Nanobody design against an Anaerobacillus stress-induced protein

The target is a stress-induced protein from Anaerobacillus, possibly a single domain of it: MGHNDFEKLVQIQVEIADQIIAIENEIEYYEKLEKELVLKRDRELHKKALGCKDEQVETEFAIHYIQVKLQQKKELYDHLRKAFQHRSEEYVQTFCG

The starting nanobody (VHH), numbered sequentially along the chain: QVQLQESGGGLVQPGGSLRLSCAASGDISGINVMGWYRQAPGHQRELVAVKLSGGATFYTESVKGRFTISRDNARKMVYLQMNSLKPEDTAVYYCNADNLSGSSSYGGAIDYWGQGTQVTVSS

The two are predicted to dock like this:
């Protein structure tokens, strides 16, 4: 087993871990934004009940957009977590087994 | 498959204006949302504005009333008019294209990004 092969496996794991961290931060951002948009929608429903200008369509569009982005990021996160676990198992099999 | 190219960034004084452009090329069938995100140094990329091809828009609160997103469907362009710029607006601005009704795309096939254009607001 060559030193270069070990370093390549370690580098791949580091790259996957970095991507996982990045995607976790994106999910956190979109979850926070979704919460803020839901609160905005609630305020707009109160304004509509009072006869004020209706901004609800714009806010509903934004909520839907963010929810689709969140689902995409969570699916990517799941793929990255599985890839990380698979590579960790390969590393153990290759170098310990 | 879809390429996005931003332009129009630069250095501007506080209170100034810039107009960003994003040209889309390639197979844009199925793209029904275009928009702008930005990323300041040390911060996560954040949503600025999005526009559905049917007209609906959204702006993040910090830019509402100052920025206007528009589209020229014939030229396959989306624009961000930025007025009353503040130092807080300094960031790399990214064009984004998406299909809201599509399945998620692993590897970017449905969710496309440009390389970014720098906007710097400084005296």
């Amino acid at each position: 087993m060559g030193h270069n092969d070990f370093e390549k496996l370690v580098q791949i794991q580091v790259e996957i871990a970095d991507q996982i961290i990045a995607i976790e931060n994106e999910i956190e951002y979109y979850e926070k934004l979704e919460k803020e948009l839901v609160l905005k929608r609630d305020r707009e429903l109160h304004k509509k009940a009072l006869g004020c200008k209706d901004e609800q369509v714009e806010t509903e569009f934004a909520i839907h957009y963010i929810q689709v982005k969140l689902q995409q990021k969570k699916e990517l996160y799941d793929h990255l977590r599985k890839a990380f676990q698979h590579r960790s198992e390969e590393y153990v099999q290759t170098f310990c087994g | 498959q879809v390429q996005l190219q931003e332009s129009g960034g630069g250095l501007v004084q506080p209170g100034g204006s810039l107009r960003l452009s994003c040209a889309a090329s390639g197979d844009i069938s199925g793209i029904n949302v275009m928009g702008w995100y930005r990323q300041a140094p040390g911060h996560q990329r954040e949503l600025v504005a999005v526009k559905l091809s049917g007209g609906a828009t959204f702006y993040t609160e910090s830019v509402k009333g100052r920025f206007t997103i528009s589209r020229d469907n014939a030229r396959k362009m989306v624009y961000l008019q930025m007025n009353s710029l503040k130092p807080e607006d300094t960031a790399v601005y990214y064009c984004n294209a998406d299909n809201l009704s599509g399945s998620s795309s692993y590897g970017g096939a449905i969710d496309y990004w440009g390389q970014g254009t720098q906007v710097t607001v400084s005296s």

All structures and outcomes here are computed predictions, not assay measurements.

Trial 1 makes the change p.Phe58His in the binder's CDR2, where phenylalanine rests against the target's Leu37, Phe61 and Ala62. Predicted binding is reduced, and the starting sequence remains the working design. The variant has no reliable placement on the target; histidine, smaller and more polar, probably suits this hydrophobic patch poorly.

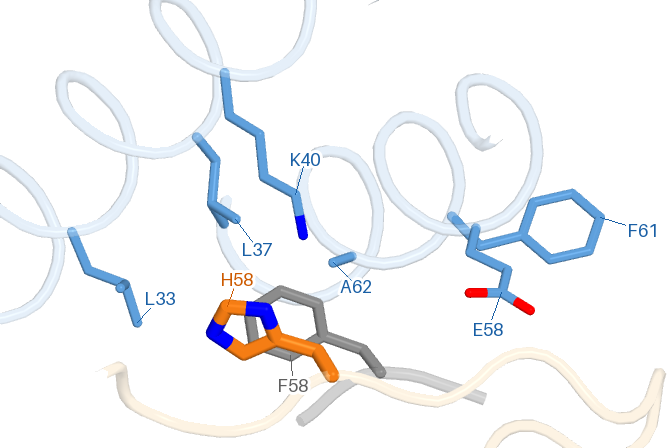
The change p.Phe58His near the target's Leu37, Phe61 and Ala62, with the old side chain gray, the new one orange and target residues blue. Here and below, any dashes link polar atoms that lie close in one sampled model; the description keeps to bonds found in a majority of the models.

Trial 2 introduces p.Asn32Asp in CDR1, at a residue with no consistent contact with the target. The change is predicted to boost binding greatly and joins the working design. Asp32 makes no lasting contact either, although the binder's Asp98 gains a hydrogen bond to the target's Gln72. The effect may be indirect, and the contacts do not explain its size.

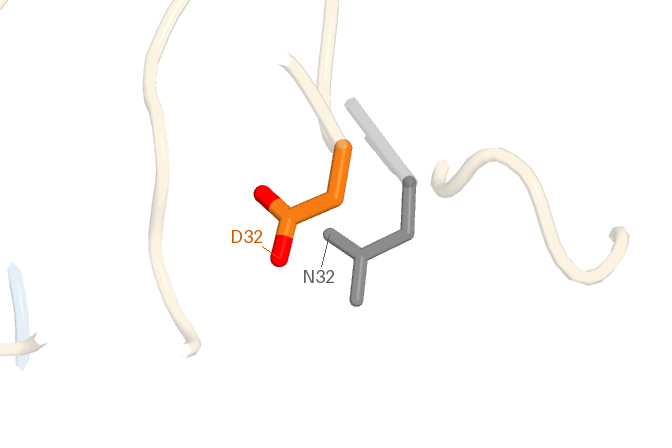
The change p.Asn32Asp, with no target residue near enough to draw.

Trial 3 pairs p.Ser103His with p.Asp111Glu in CDR3. Ser103 has no regular partner, while Asp111 forms salt bridges with the target's Lys69 and Lys73. Predicted binding is essentially unchanged, and neither change is kept. His103 only grazes the target's Gln72, and Glu111 reaches the same lysines, which seem to accept either length of acidic side chain.

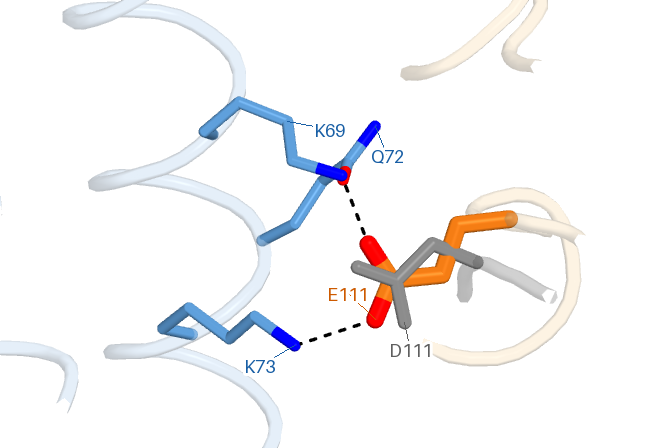
The change p.Asp111Glu beside the target's Lys69, Gln72 and Lys73.

Trial 4 tests p.Ala56Val in CDR2, where alanine lies against the target's Phe61. The variant performs about the same in silico, so alanine stays. Valine touches the same ring, and its extra hydrophobic bulk appears to add little.

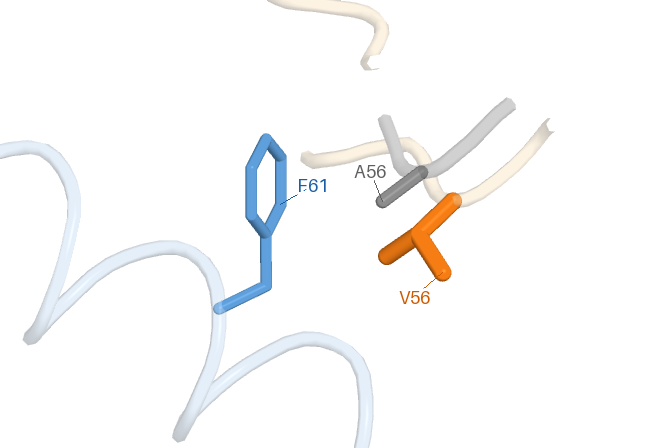
The change p.Ala56Val beside the target's Phe61.

Trial 5 combines p.Ile110Tyr and p.Asp111Glu in CDR3. Ile110 sits against the target's Leu76, and Asp111 pairs with Lys69 and Lys73. The variant is predicted to stabilize the complex and becomes the working design. Tyr110 lies against Gln72, and Glu111 keeps the salt bridges. The binder's Asp98 trades its hydrogen bond with Gln72 for one with Tyr65 and packs against Lys69, while the backbone of the binder's Asn99 now bonds to Gln72. The broad tyrosine ring may help reseat the loop along the target helix, but neither change is tested alone.

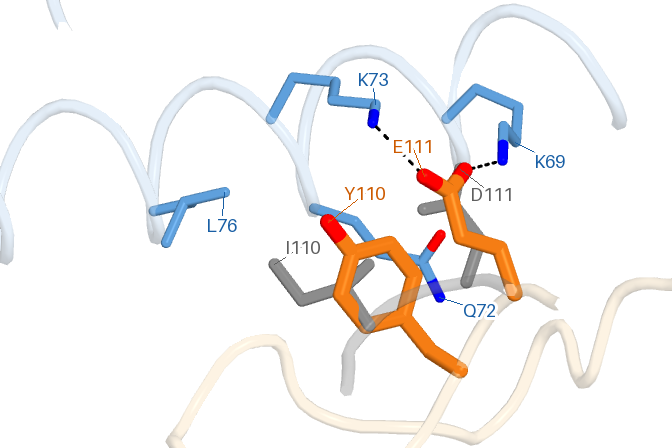
The changes p.Ile110Tyr and p.Asp111Glu with the target's Lys69, Gln72, Lys73 and Leu76.

Trial 6 makes p.Ser103Asn and p.Glu111Pro. Ser103 now brushes the target's Glu75, and Glu111 is paired with Lys69 and Lys73. Predicted binding is sharply reduced, and both changes are dropped. No dependable binding geometry emerges. Proline removes the negative charge and constrains the backbone, a plausible cause, though Asn103 may contribute.

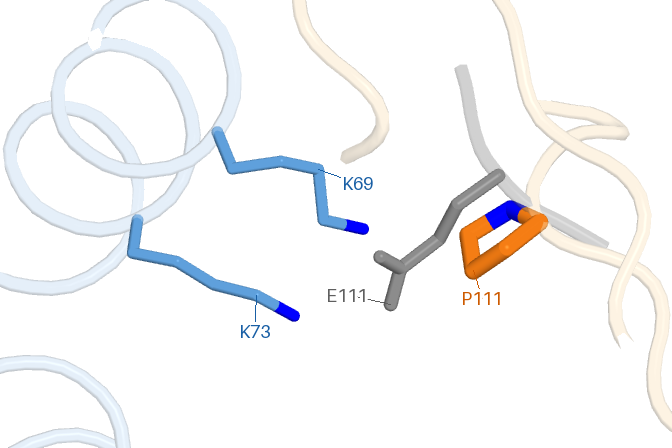
The change p.Glu111Pro near the target's Lys69 and Lys73.

Trial 7 joins p.Leu52Tyr in CDR2 with p.Glu111Arg. Leu52 leans on the target's Phe61, and Glu111 faces Lys69 and Lys73. The pair is predicted to weaken binding severely and is discarded. The binder's position becomes uncertain. Arginine would bring positive charge up to the lysines, and tyrosine might crowd Phe61, but their effects cannot be separated.

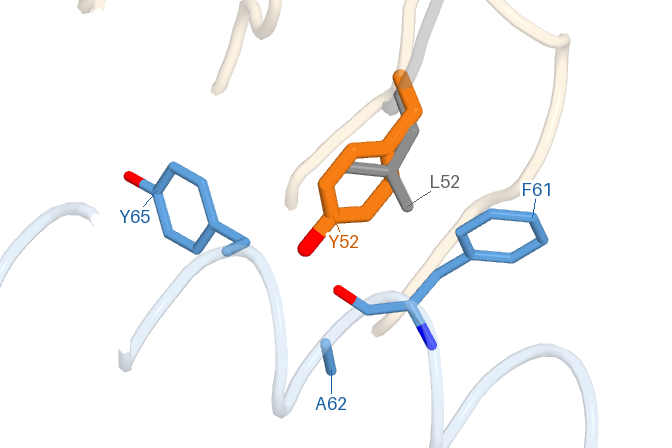
The change p.Leu52Tyr, overlaid on the earlier pose, with the target's Phe61, Ala62 and Tyr65.

Trial 8 tests p.Asp98Val in CDR3. The aspartate hydrogen-bonds to the target's Tyr65 and both packs against Lys69 and forms a salt bridge with it. The variant underperforms badly in silico, and Asp98 stays. The complex cannot be modelled with confidence, probably because valine offers neither a charge for the lysine nor an acceptor for the tyrosine hydroxyl.

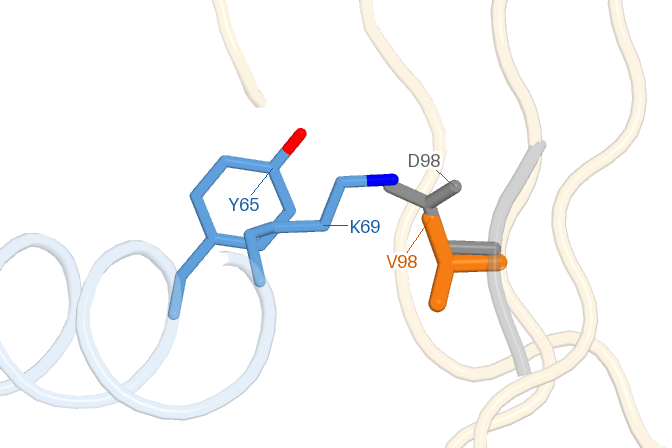
The change p.Asp98Val, overlaid on the earlier pose, with the target's Tyr65 and Lys69.

Trial 9 applies p.Glu111Met alone, replacing the partner of the target's Lys69 and Lys73. It is predicted to destabilize the complex greatly and is not kept. The binder finds no well-defined position. Methionine is flexible and similar in length to glutamate, so the missing charge is the likeliest reason.

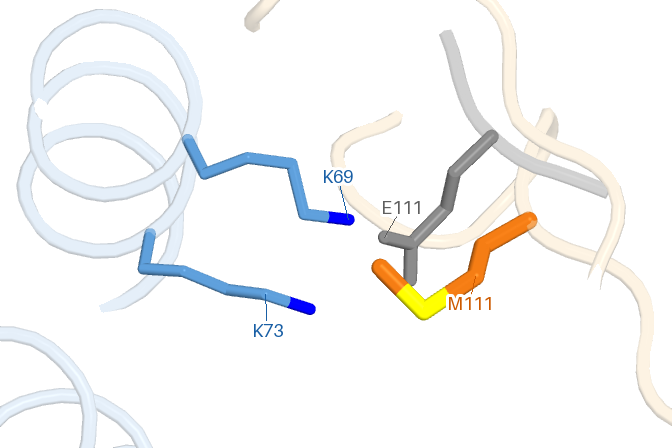
The change p.Glu111Met near the target's Lys69 and Lys73.

Trial 10 combines p.Asp98Leu and p.Leu100Ile in CDR3. Asp98 engages the target's Tyr65 and Lys69, while Leu100 rests on Tyr65 and Val68. Predicted binding is greatly reduced, leaving the working design as it was. No trustworthy arrangement is found. Losing the aspartate could be enough, as with valine, so this says little about isoleucine at 100.

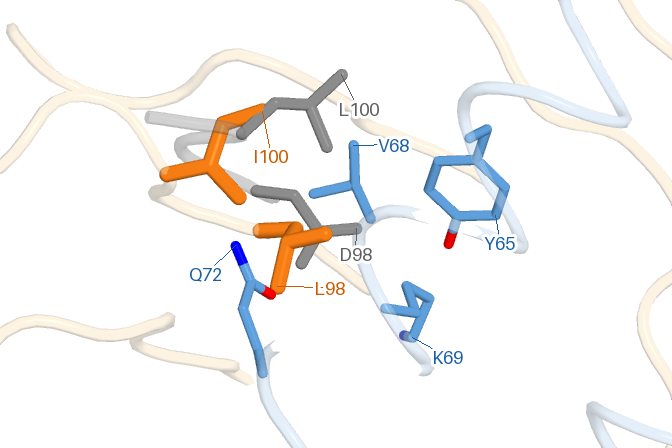
The changes p.Asp98Leu and p.Leu100Ile with the target's Tyr65, Val68, Lys69 and Gln72.

Trial 11 makes p.Leu100His, altering only the leucine that covers the target's Tyr65 and Val68. This is predicted to diminish binding markedly, and leucine is retained. The variant cannot be placed reliably. A flat, polar imidazole is probably a poor substitute on this nonpolar surface.

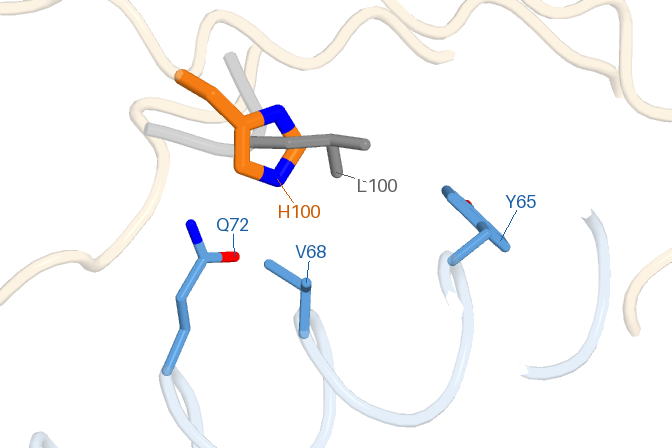
The change p.Leu100His, overlaid on the earlier pose, with the target's Tyr65, Val68 and Gln72.

Trial 12 introduces p.Asn96Tyr and p.Ser104Val in CDR3. Asn96 skims the target's Tyr65, while Ser104 lies against Leu76 and hydrogen-bonds to its backbone. The variant strongly underperforms in silico and is set aside. Tyr96 stacks up against Tyr65 and hydrogen-bonds to it, and Val104 just reaches Gln72 and Glu75. Elsewhere, the binder's Tyr37, Leu47 and Val50 lose their packing against the target's Tyr30, Leu33 and Tyr65, respectively. The bulky Tyr96 may gain its contacts by prying the surfaces apart, although Val104 could share the blame.

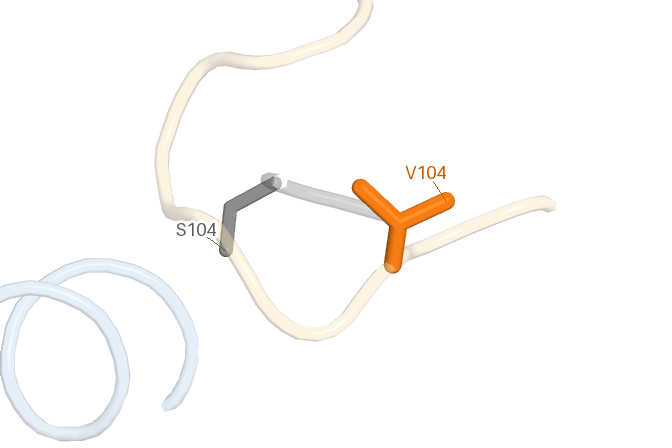
The change p.Ser104Val, with the old binder overlaid on the new pose and no target residue near enough to draw.

Trial 13 tests p.Ser103Phe, at the serine that lightly touches the target's Glu75. Predicted binding is practically unchanged, so serine stays. Phe103 finds no consistent partner, suggesting that this position lies at the fringe of the interface.

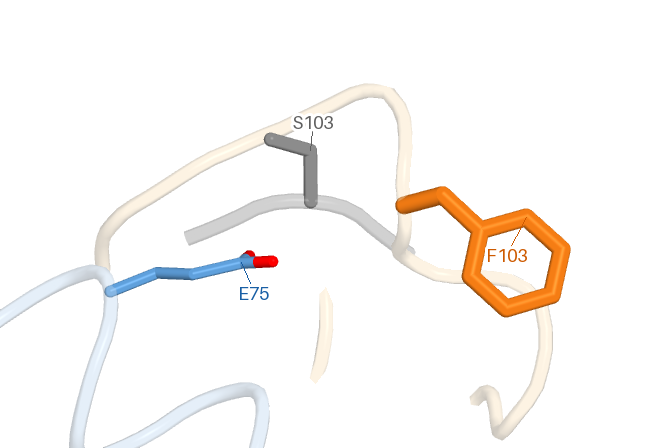
The change p.Ser103Phe near the target's Glu75.

Trial 14 pairs p.Gly102Ser with p.Ser104Gln in CDR3. The backbone of Gly102 hydrogen-bonds to the target's Gln72, and Ser104 contacts Leu76 and bonds to its backbone. The variant is about level with the working design in silico and is not adopted. Ser102 keeps the backbone bond, which needs no particular side chain. Gln104 gives up Leu76 and only brushes Gln72 and Glu75, so the serine's contacts appear dispensable.

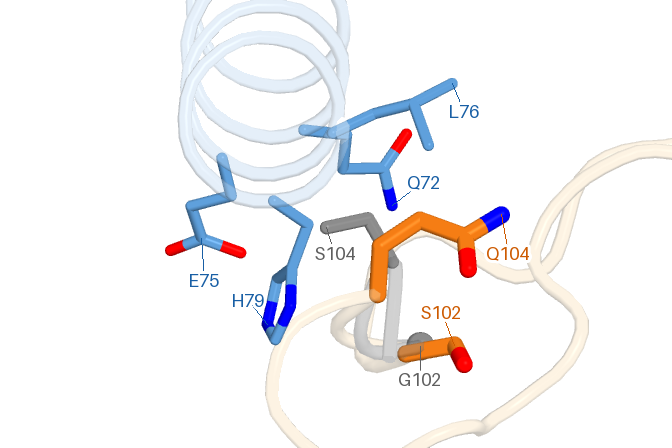
The changes p.Gly102Ser and p.Ser104Gln with the target's Gln72, Glu75, Leu76 and His79.

Trial 15 makes p.Ala56Thr, at the CDR2 alanine that touches the target's Phe61. The change is predicted to strengthen binding and enters the working design. Thr56 packs against the target's Glu58 as well as Phe61. Since the similarly shaped valine made no difference, the hydroxyl may suit this partly polar edge, though no hydrogen bond is seen.

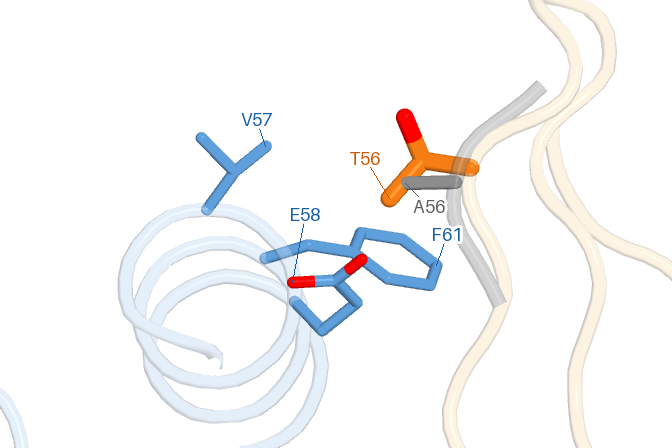
The change p.Ala56Thr with the target's Val57, Glu58 and Phe61.

Trial 16 combines p.Leu100Arg and p.Tyr110Met. Leu100 sits on the target's Tyr65 and Val68, and Tyr110 on Gln72. Together they are predicted to destabilize the complex severely, and neither is kept. No convincing bound structure results. Arginine would put a charge on a hydrophobic patch near Lys69, and methionine removes the aromatic ring; either could be responsible.

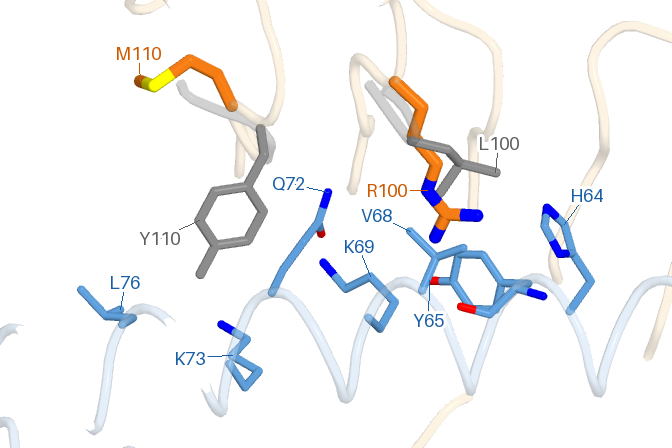
The changes p.Leu100Arg and p.Tyr110Met, overlaid on the earlier pose, with the target's Tyr65, Val68, Lys69 and Gln72.

Trial 17 introduces p.Leu52Asn and p.Ser104Thr. Leu52 rests on the target's Phe61, and Ser104 at this stage hydrogen-bonds to the backbone of Gln72. The variant outperforms the working design in silico and replaces it. Asn52 still touches Phe61, and Thr104 packs against Gln72 and Glu75. The binder's Asp98 and Tyr110 also gain packing against the target's Tyr65 and Leu76, respectively. CDR3 seems to settle more closely on the helix, but the gain cannot be assigned to either change.

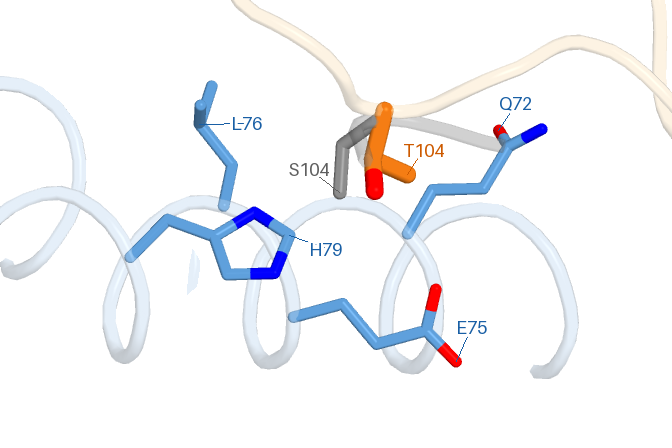
The change p.Ser104Thr with the target's Gln72, Glu75, Leu76 and His79.

Trial 18 applies p.Glu111Pro alone. Glu111 forms salt bridges with the target's Lys69 and Lys73 but also lies near the like-charged Glu26. Predicted binding is reduced, and glutamate stays. Pro111 makes only glancing contact with Lys69 and Gln72. The binder's Arg45 loses its salt bridge with the target's Glu26, and its Asn96 and Asp98 lose their hydrogen bonds to Tyr65. Pairing with the lysines appears to outweigh any repulsion from Glu26.

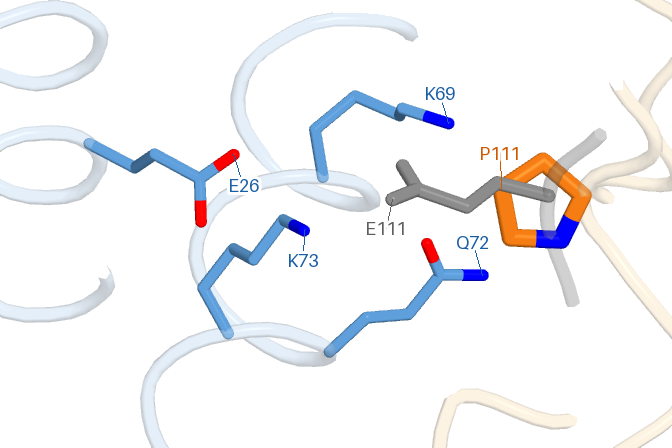
The change p.Glu111Pro with the target's Glu26, Lys69, Gln72 and Lys73.

The best design overall comes from trial 17 and carries p.Asn32Asp, p.Leu52Asn, p.Ala56Thr, p.Ser104Thr, p.Ile110Tyr and p.Asp111Glu. Its interface is modelled with confidence, and its predicted binding is greatly improved over the start.

Final sequence: QVQLQESGGGLVQPGGSLRLSCAASGDISGIDVMGWYRQAPGHQRELVAVKNSGGTTFYTESVKGRFTISRDNARKMVYLQMNSLKPEDTAVYYCNADNLSGSTSYGGAYEYWGQGTQVTVSS

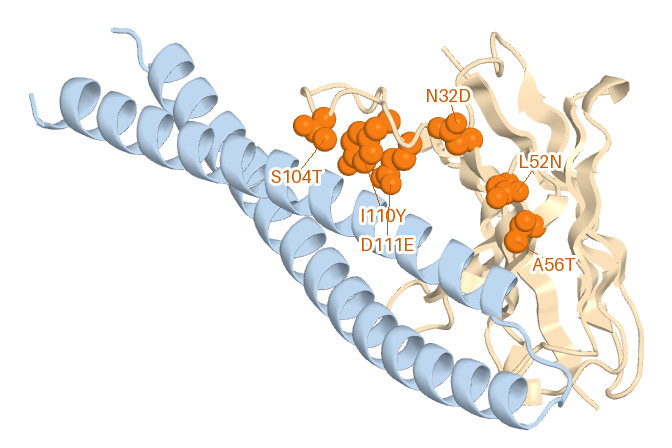
The whole final complex, with the target pale blue, the binder pale orange and side chains that differ from the start as orange spheres.

The predictions favor a binder that meets the target's Lys69 and Lys73 with acidic side chains: aspartate at 98, which also bonds to Tyr65, and glutamate or aspartate at 111. They also favor hydrophobic cover along the same helix, with Phe58 over the target's Leu37, Phe61 and Ala62, and Leu100 over Tyr65 and Val68. The binder's Val33, Tyr37, Leu47 and Val50 help enclose Tyr65, while its Arg45, Glu61 and Lys64 pair with the target's Glu26, Lys40 and Glu55, though none of these is varied.

Around that core, the predictions favor Thr56 and, for reasons the contacts leave unclear, Asp32. Tyr110 with Glu111, and Asn52 with Thr104, are supported only as pairs. Position 103 appears tolerant but offers no gain. The predictions argue against removing the negative charge at 98 or 111 and against polar replacements at 58 or 100, and less certainly against bulky aromatic side chains at 52 or 96.